# Shaping a minibinder against a rhodanese-like protein

The target is a rhodanese-like protein from Pleurocapsales, or possibly one domain of it. Its binding site combines hydrophobic side chains with loops whose backbone is open to hydrogen bonding.

Target sequence: MSEPKAEAKPILEAKETLSETVPTPPKLTSISSAQALKERLDWGEPALTIIDARDRGAYLEERIMGAMLMSDVNNLSENRDIYVYGKSNEEAAEAANNLRQAGFENVSQLQGGLAGWKAIDGFTEGRAA

Starting minibinder, 63 residues: HLPSFREGIRAHRRAMRDPALRREFRDFMVANGFMGEGEEFRDFNAHYLVNVMRLFLRDRAAR

Predicted complex (target, then binder):
Amino acid sequence: MSEPKAEAKPILEAKETLSETVPTPPKLTSISSAQALKERLDWGEPALTIIDARDRGAYLEERIMGAMLMSDVNNLSENRDIYVYGKSNEEAAEAANNLRQAGFENVSQLQGGLAGWKAIDGFTEGRAA
Amino acid sequence: HLPSFREGIRAHRRAMRDPALRREFRDFMVANGFMGEGEEFRDFNAHYLVNVMRLFLRDRAAR
């Protein structure tokens, strides 16, 4: 909480020093807040995946930085940690269930979607970003 | 004195368009344990790549 998190991630600094002891990230829950996602990203999780379940137009206009459009996802390992958001919490929940039915083992629904992410000053990309 | 996250975003975009810089960045990642030999940039989330880019830029500037 009080750490100087504006500059570098603790796990990346540990890796830079060649330390073999790297803290284990928190267990992924089925529903996550934007703050929880930000904390995982601040830990420097290399394989963490963000999926946007909205339509392509919304995706191109503005999205969470690094998000993949769900319709474009292929060859993604089923054991990847996935956060999925939609135009509403209901759409995100449906998308999360679809991913679990497709065999993805570690899926979390992101509450509040893009708006919630922006409310905590999360980075976005796209035409409007 | 680490470059900002936004500076990392800009540098990462440049590196992805510049084959020589992209290779140098990849070599930095592999040498320092941020990437395995068989991994590709698309195997990593963008925030991770941007943060490693910030470390790369710091290291490069120290030369």

At the start, binder helix 1 rests on target M65 and F123, helix 3 meets target L41 and M65, and the loop before helix 3 lies against target P46. All structures and outcomes here are computed, and none is confirmed by experiment. Each variant is built from and compared with the best design so far, called the reference. Substitutions are always in the binder.

## 1. P3→N/A46→F

What happens when loop residue P3, with no steady target contact, becomes asparagine and helix 3's A46, which grazes target M65 and G66, becomes phenylalanine? The predicted effect is negative. No reliable binding arrangement emerges, so contacts cannot show which substitution is responsible.

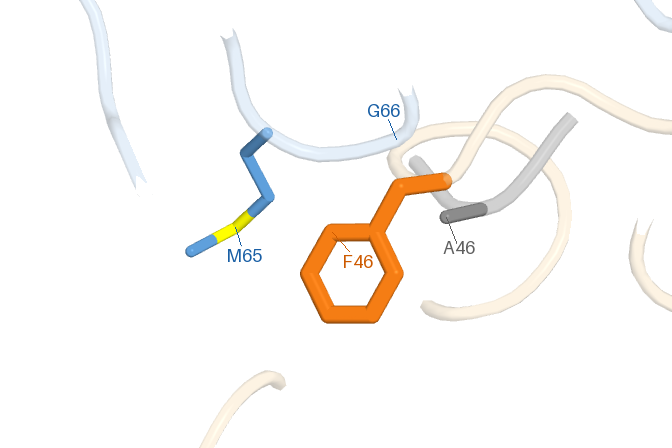
A46→F beside target M65 and G66, with the old side chain gray, the new one orange and target residues blue. Dashes in these pictures mark polar contacts in a single prediction; the text counts only contacts that most of the models share.

## 2. A46→K

What if A46, on the edge of target M65 and G66, becomes lysine? The modelled interface improves, and this variant becomes the reference. The binder shifts, and K46 lies against target M65 while forming a salt bridge with E125. Lysine probably suits this spot by pairing a nonpolar stem with a charged tip.

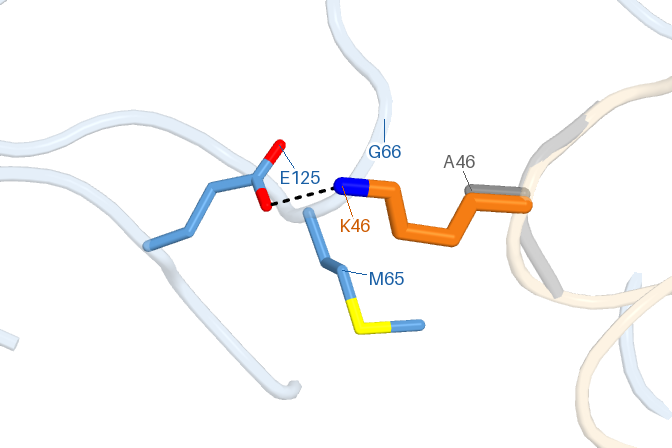
A46→K with target M65, G66 and E125.

## 3. R6→F/F34→W/H47→Y

Binder R6 touches target F123, F34 touches target P10, I11 and A14, and H47 touches target L41 and M65. How do phenylalanine, tryptophan and tyrosine fare in their respective places? Together they are strongly disfavored by the calculation. The binder cannot be placed with confidence, leaving the cause unresolved.

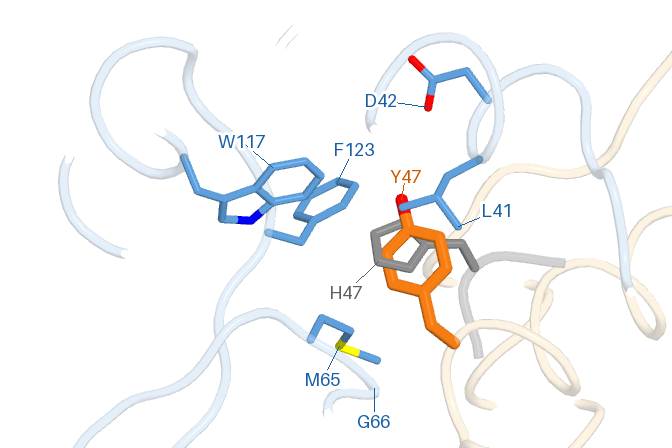
H47→Y near target L41, M65, W117 and F123.

## 4. F5→M/H47→F

What follows when helix 1's F5, against target M65 and F123, becomes methionine and helix 3's H47, against target L41 and M65, becomes phenylalanine? The pair is expected to help and is carried forward. M5 retains only target F123, while F47 keeps histidine's partners and adds W117 and F123. A nonpolar ring plausibly fits this hydrophobic patch better, although neither substitution is tested alone.

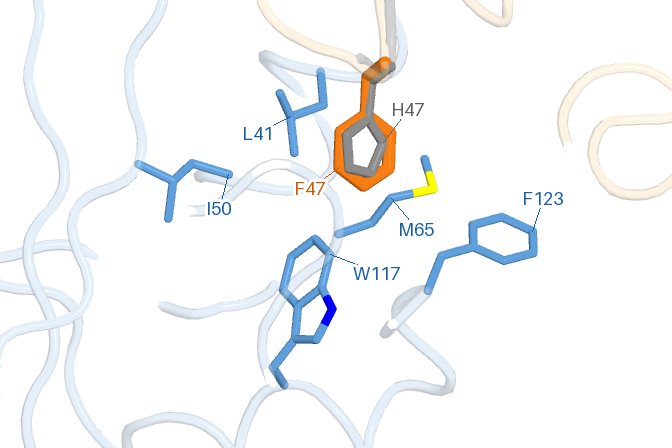
H47→F among target L41, I50, M65, W117 and F123.

## 5. M5→F/G38→D/F47→H

Binder M5 touches target F123, F47 occupies the hydrophobic patch, and loop residue G38 has no steady partner. What does restoring F5 and H47 while introducing D38 do? The modelled interface deteriorates. The binder moves, F5 regains target M65, H47 lacks the contacts with target W117 and F123, and D38 stays unengaged. Poorer coverage of the patch is a likely reason.

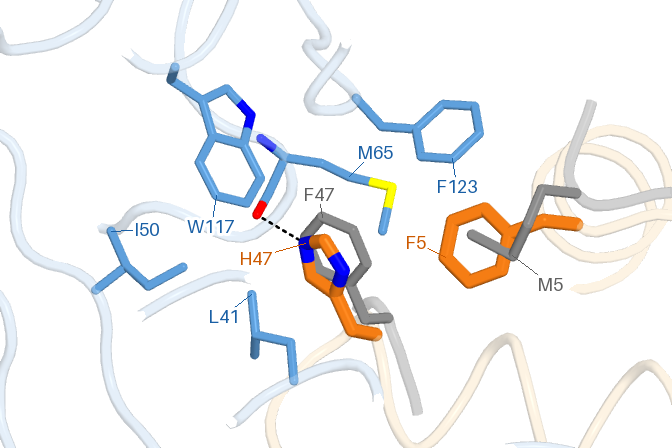
F47→H and M5→F with target L41, M65, W117 and F123.

## 6. G38→D

Does replacing the unengaged G38 with aspartate matter on its own? The predicted effect is about neutral, and the reference stands. Despite a shift of the binder, D38 finds no lasting partner. This suggests that the previous setback comes from the reversals at positions 5 and 47.

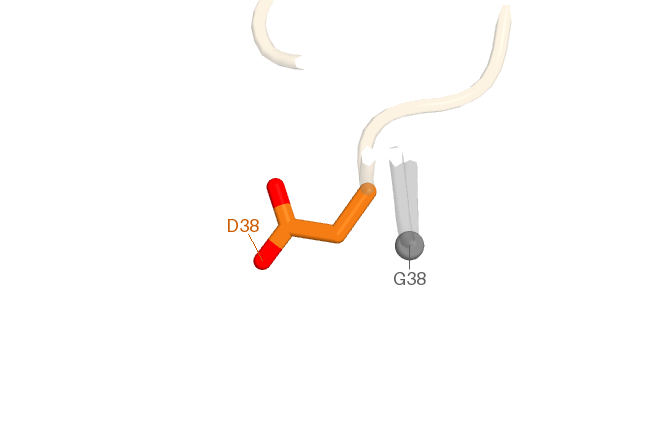
G38→D, with no target residue near enough to draw.

## 7. F44→L/K46→L/N51→R

Binder F44 rests on target P46, K46 engages target M65, G66 and E125, and N51 brushes target L41. What comes of leucines at 44 and 46 with arginine at 51? The combination is expected to hurt greatly. No dependable model of the complex results. Leucine cannot form lysine's salt bridge, but any of the three substitutions could contribute.

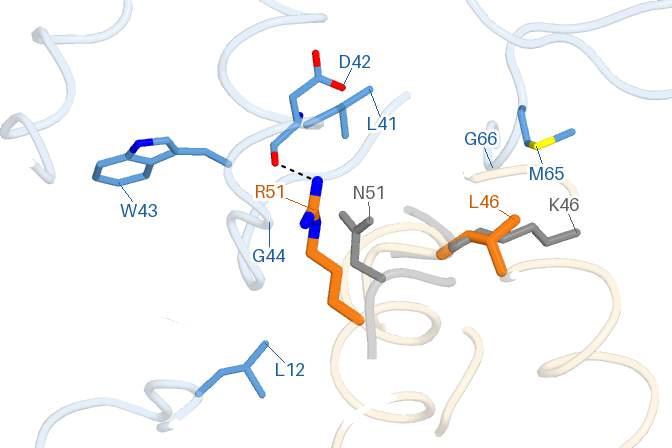
N51→R and K46→L near target L41, D42, G44, M65 and G66.

## 8. G8→A/K46→L/F47→Y

Suppose helix 1's G8, without a steady partner, becomes alanine, the salt-bridging K46 becomes leucine, and F47 in the hydrophobic patch becomes tyrosine: how does the interface respond? In the model it deteriorates sharply. The binder shifts and A8 remains unengaged. L46 keeps target M65 and G66 but loses the bridge to E125. Y47 keeps the patch contacts and hydrogen bonds to the backbone of target F123. The lost charge pair or the cost of burying a hydroxyl may outweigh that bond.

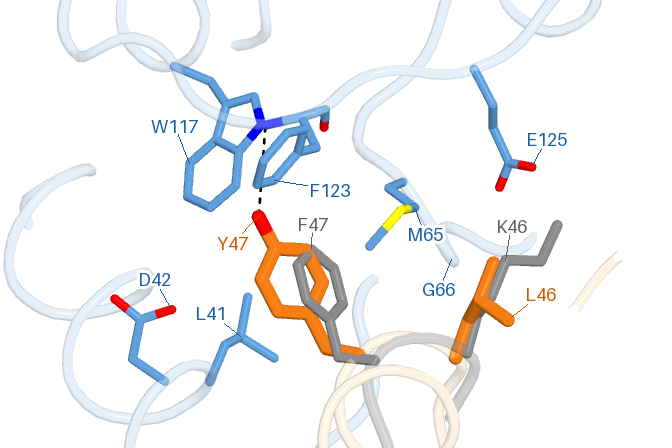
F47→Y and K46→L with target L41, M65, W117, F123 and E125.

## 9. R23→Q

R23 in binder helix 2 makes no sustained target contact, so does trading its charge for glutamine register? The calculation shows no real preference, and R23 stays. Q23 is equally unengaged, which probably explains the indifference.

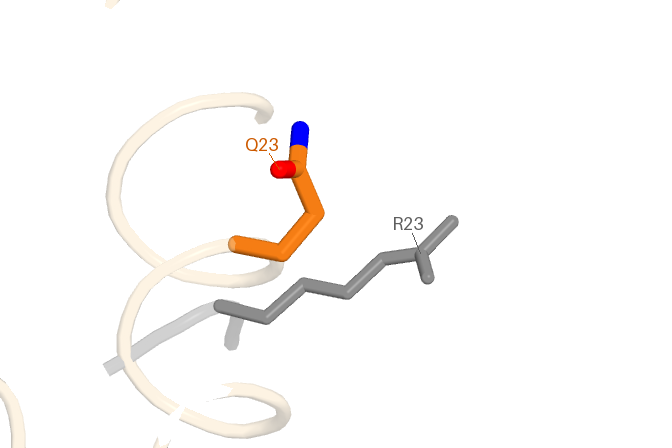
R23→Q, with no target residue within drawing range.

## 10. R22→K/N51→K/L55→R

Helix 2's R22 and helix 3's L55 lack steady partners, while N51 only skims target L41. What do lysines at 22 and 51 and arginine at 55 bring? The predicted effect is positive, and all three enter the reference.

The binder settles differently. K51 hydrogen bonds to the backbone of target L18 and D42 and lies against L18 and G44. R55 bonds to the backbone of target T17 and touches L18, a target residue that binder F34, Y48 and V52 now also meet. K22 remains unengaged. The long side chains at 51 and 55 seem to extend the interface, though their separate contributions are unknown.

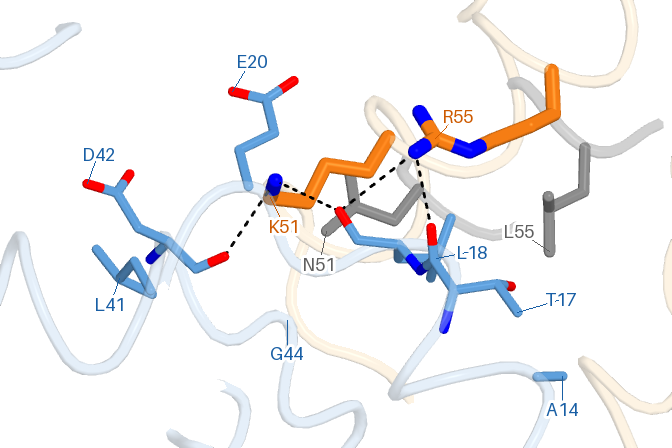
N51→K and L55→R with target T17, L18, D42 and G44.

## 11. R6→W/F34→M/F44→V

Binder R6 meets target F123, F34 now covers target A14 and L18, and F44 meets target P46. Can tryptophan, methionine and valine take their respective places? The set is heavily disfavored by the calculation. W6 and V44 keep those partners, but M34 only grazes target L18. Binder N45 trades its hydrogen bonds to the backbone of target E45 and P46 for packing on P46 and L48. The two loop phenylalanines may support both packing and loop geometry, though W6 could share the blame.

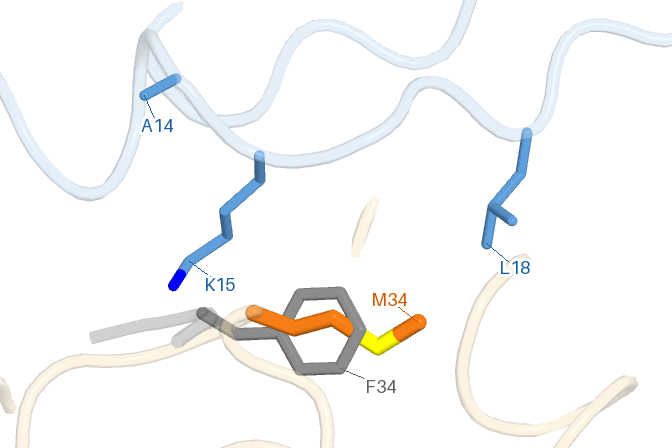
F34→M beside target A14, K15 and L18.

## 12. I9→A

What is the effect of trimming helix 1's I9, which sits against target M65 and F123, to alanine? The predicted effect is strongly negative. A9 has no steady target contact, and a salt bridge between binder R54 and target E20 also disappears. This single substitution suggests that isoleucine's bulk anchors helix 1.

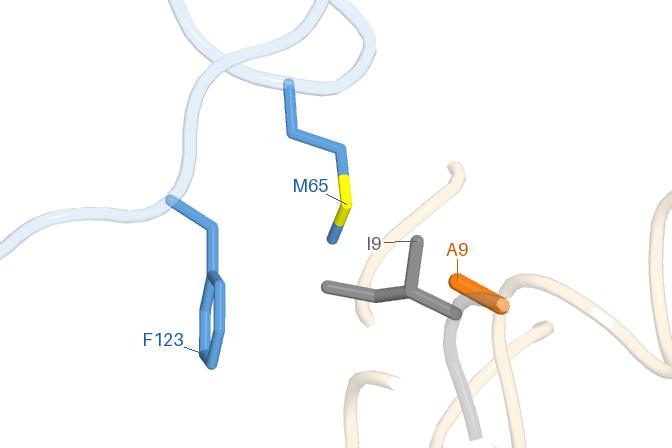
I9→A with target M65 and F123.

## 13. F47→L/R55→A

Binder F47 spans target L41, M65, W117 and F123, while R55 holds target T17 and L18. How do leucine at 47 and alanine at 55 compare? The modelled interface deteriorates greatly. In the shifted complex, L47 keeps only target L41, and A55 just brushes target A14. Binder R6, N45 and K51 also lose interactions, although F34 and V50 gain some. Both shorter side chains probably lack the necessary reach.

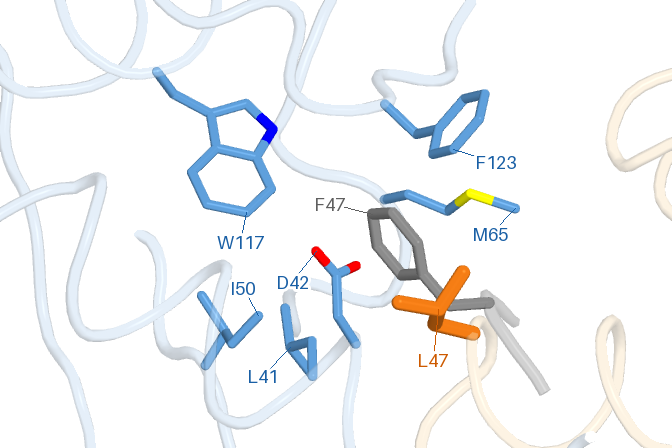
F47→L among target L41, M65, W117 and F123.

## 14. Y48→E

What if helix 3's Y48, resting on target L18 and P46, becomes glutamate? This is expected to hurt severely. The prediction no longer settles on a trustworthy arrangement. Replacing a broad ring with a charge between two nonpolar partners is the likely problem.

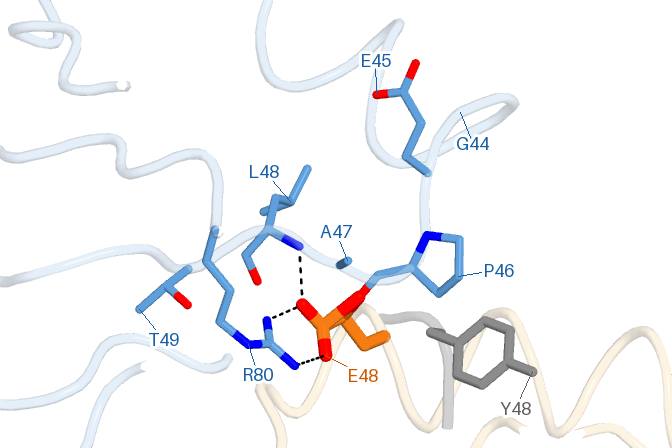
Y48→E near target G44, E45, P46 and R80.

## 15. D43→Q

Binder loop residue D43 has a backbone hydrogen bond to target R80, so what does glutamine change? The modelled interface fares about the same, and D43 is retained. Q43 keeps the bond, presumably because it does not depend on the side chain. Binder E39 gains contacts with target P4, K5 and A6, to no evident benefit.

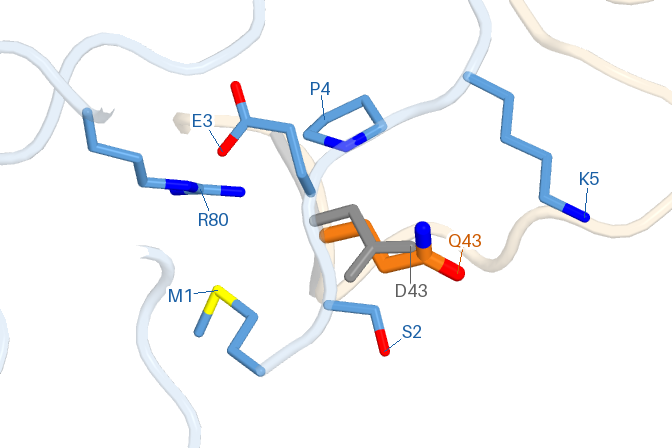
D43→Q with target R80 and the stretch from M1 to K5.

## 16. D43→I/F47→Y/Y48→F

With binder D43 bonded to target R80, F47 in the hydrophobic patch and Y48 on target L18 and P46, what happens when 43 becomes isoleucine and the two aromatics swap? The predicted effect is negative. I43 keeps the backbone bond. Y47 hydrogen bonds to target D42 but loses W117, and F48 touches target G44 and P46 but not L18. Binder K51 loses its bond to target L18, V52 its contact there, and N45 its bond to target L48. A looser fit around target L18 and W117 may explain the result.

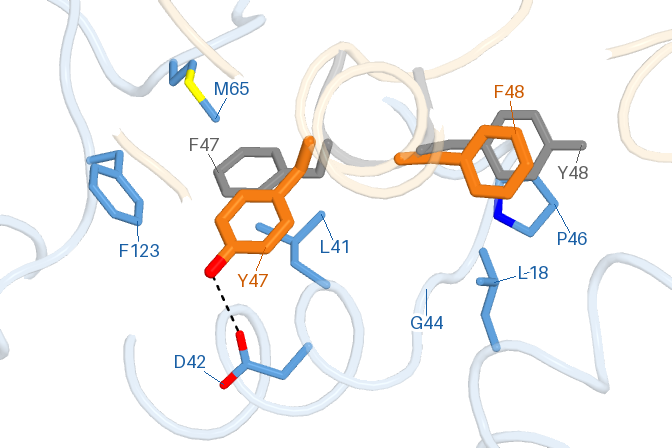
F47→Y and Y48→F with target L18, L41, D42, P46 and F123.

## What the target asks of a binder

The best design is variant 10, carrying F5→M/R22→K/A46→K/H47→F/N51→K/L55→R. It is strongly favored over the start, and its interface is predicted with confidence.

Final sequence: HLPSMREGIRAHRRAMRDPALKREFRDFMVANGFMGEGEEFRDFNKFYLVKVMRRFLRDRAAR

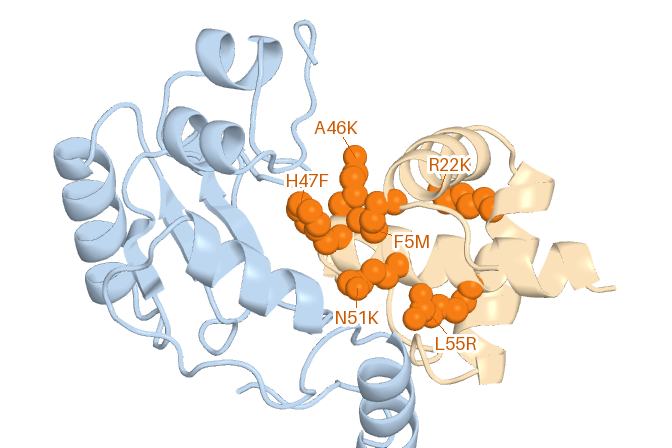
The final complex, with the target pale blue, the binder pale orange and side chains that differ from the start as orange spheres.

The predictions favor hydrophobic coverage of target L41, M65, W117 and F123, with phenylalanine at binder position 47 and isoleucine at 9, flanked by M5 and R6. Beside this patch, they favor lysine at 46, paired with target E125.

Around target P46 and L18, the favored design keeps aromatic F34, F44 and Y48, while N45 and the long, basic K51 and R55 hydrogen bond to the target backbone. The evidence is most direct for binder positions 9, 46 and 48, each changed alone. Positions 23, 38 and 43 tolerate the single substitutions tried.

The calculations argue against shrinking binder I9 to alanine or placing glutamate at 48. Less directly, they discourage leucine or phenylalanine at 46, histidine, leucine or tyrosine at 47, and removing the rings at 34 and 44.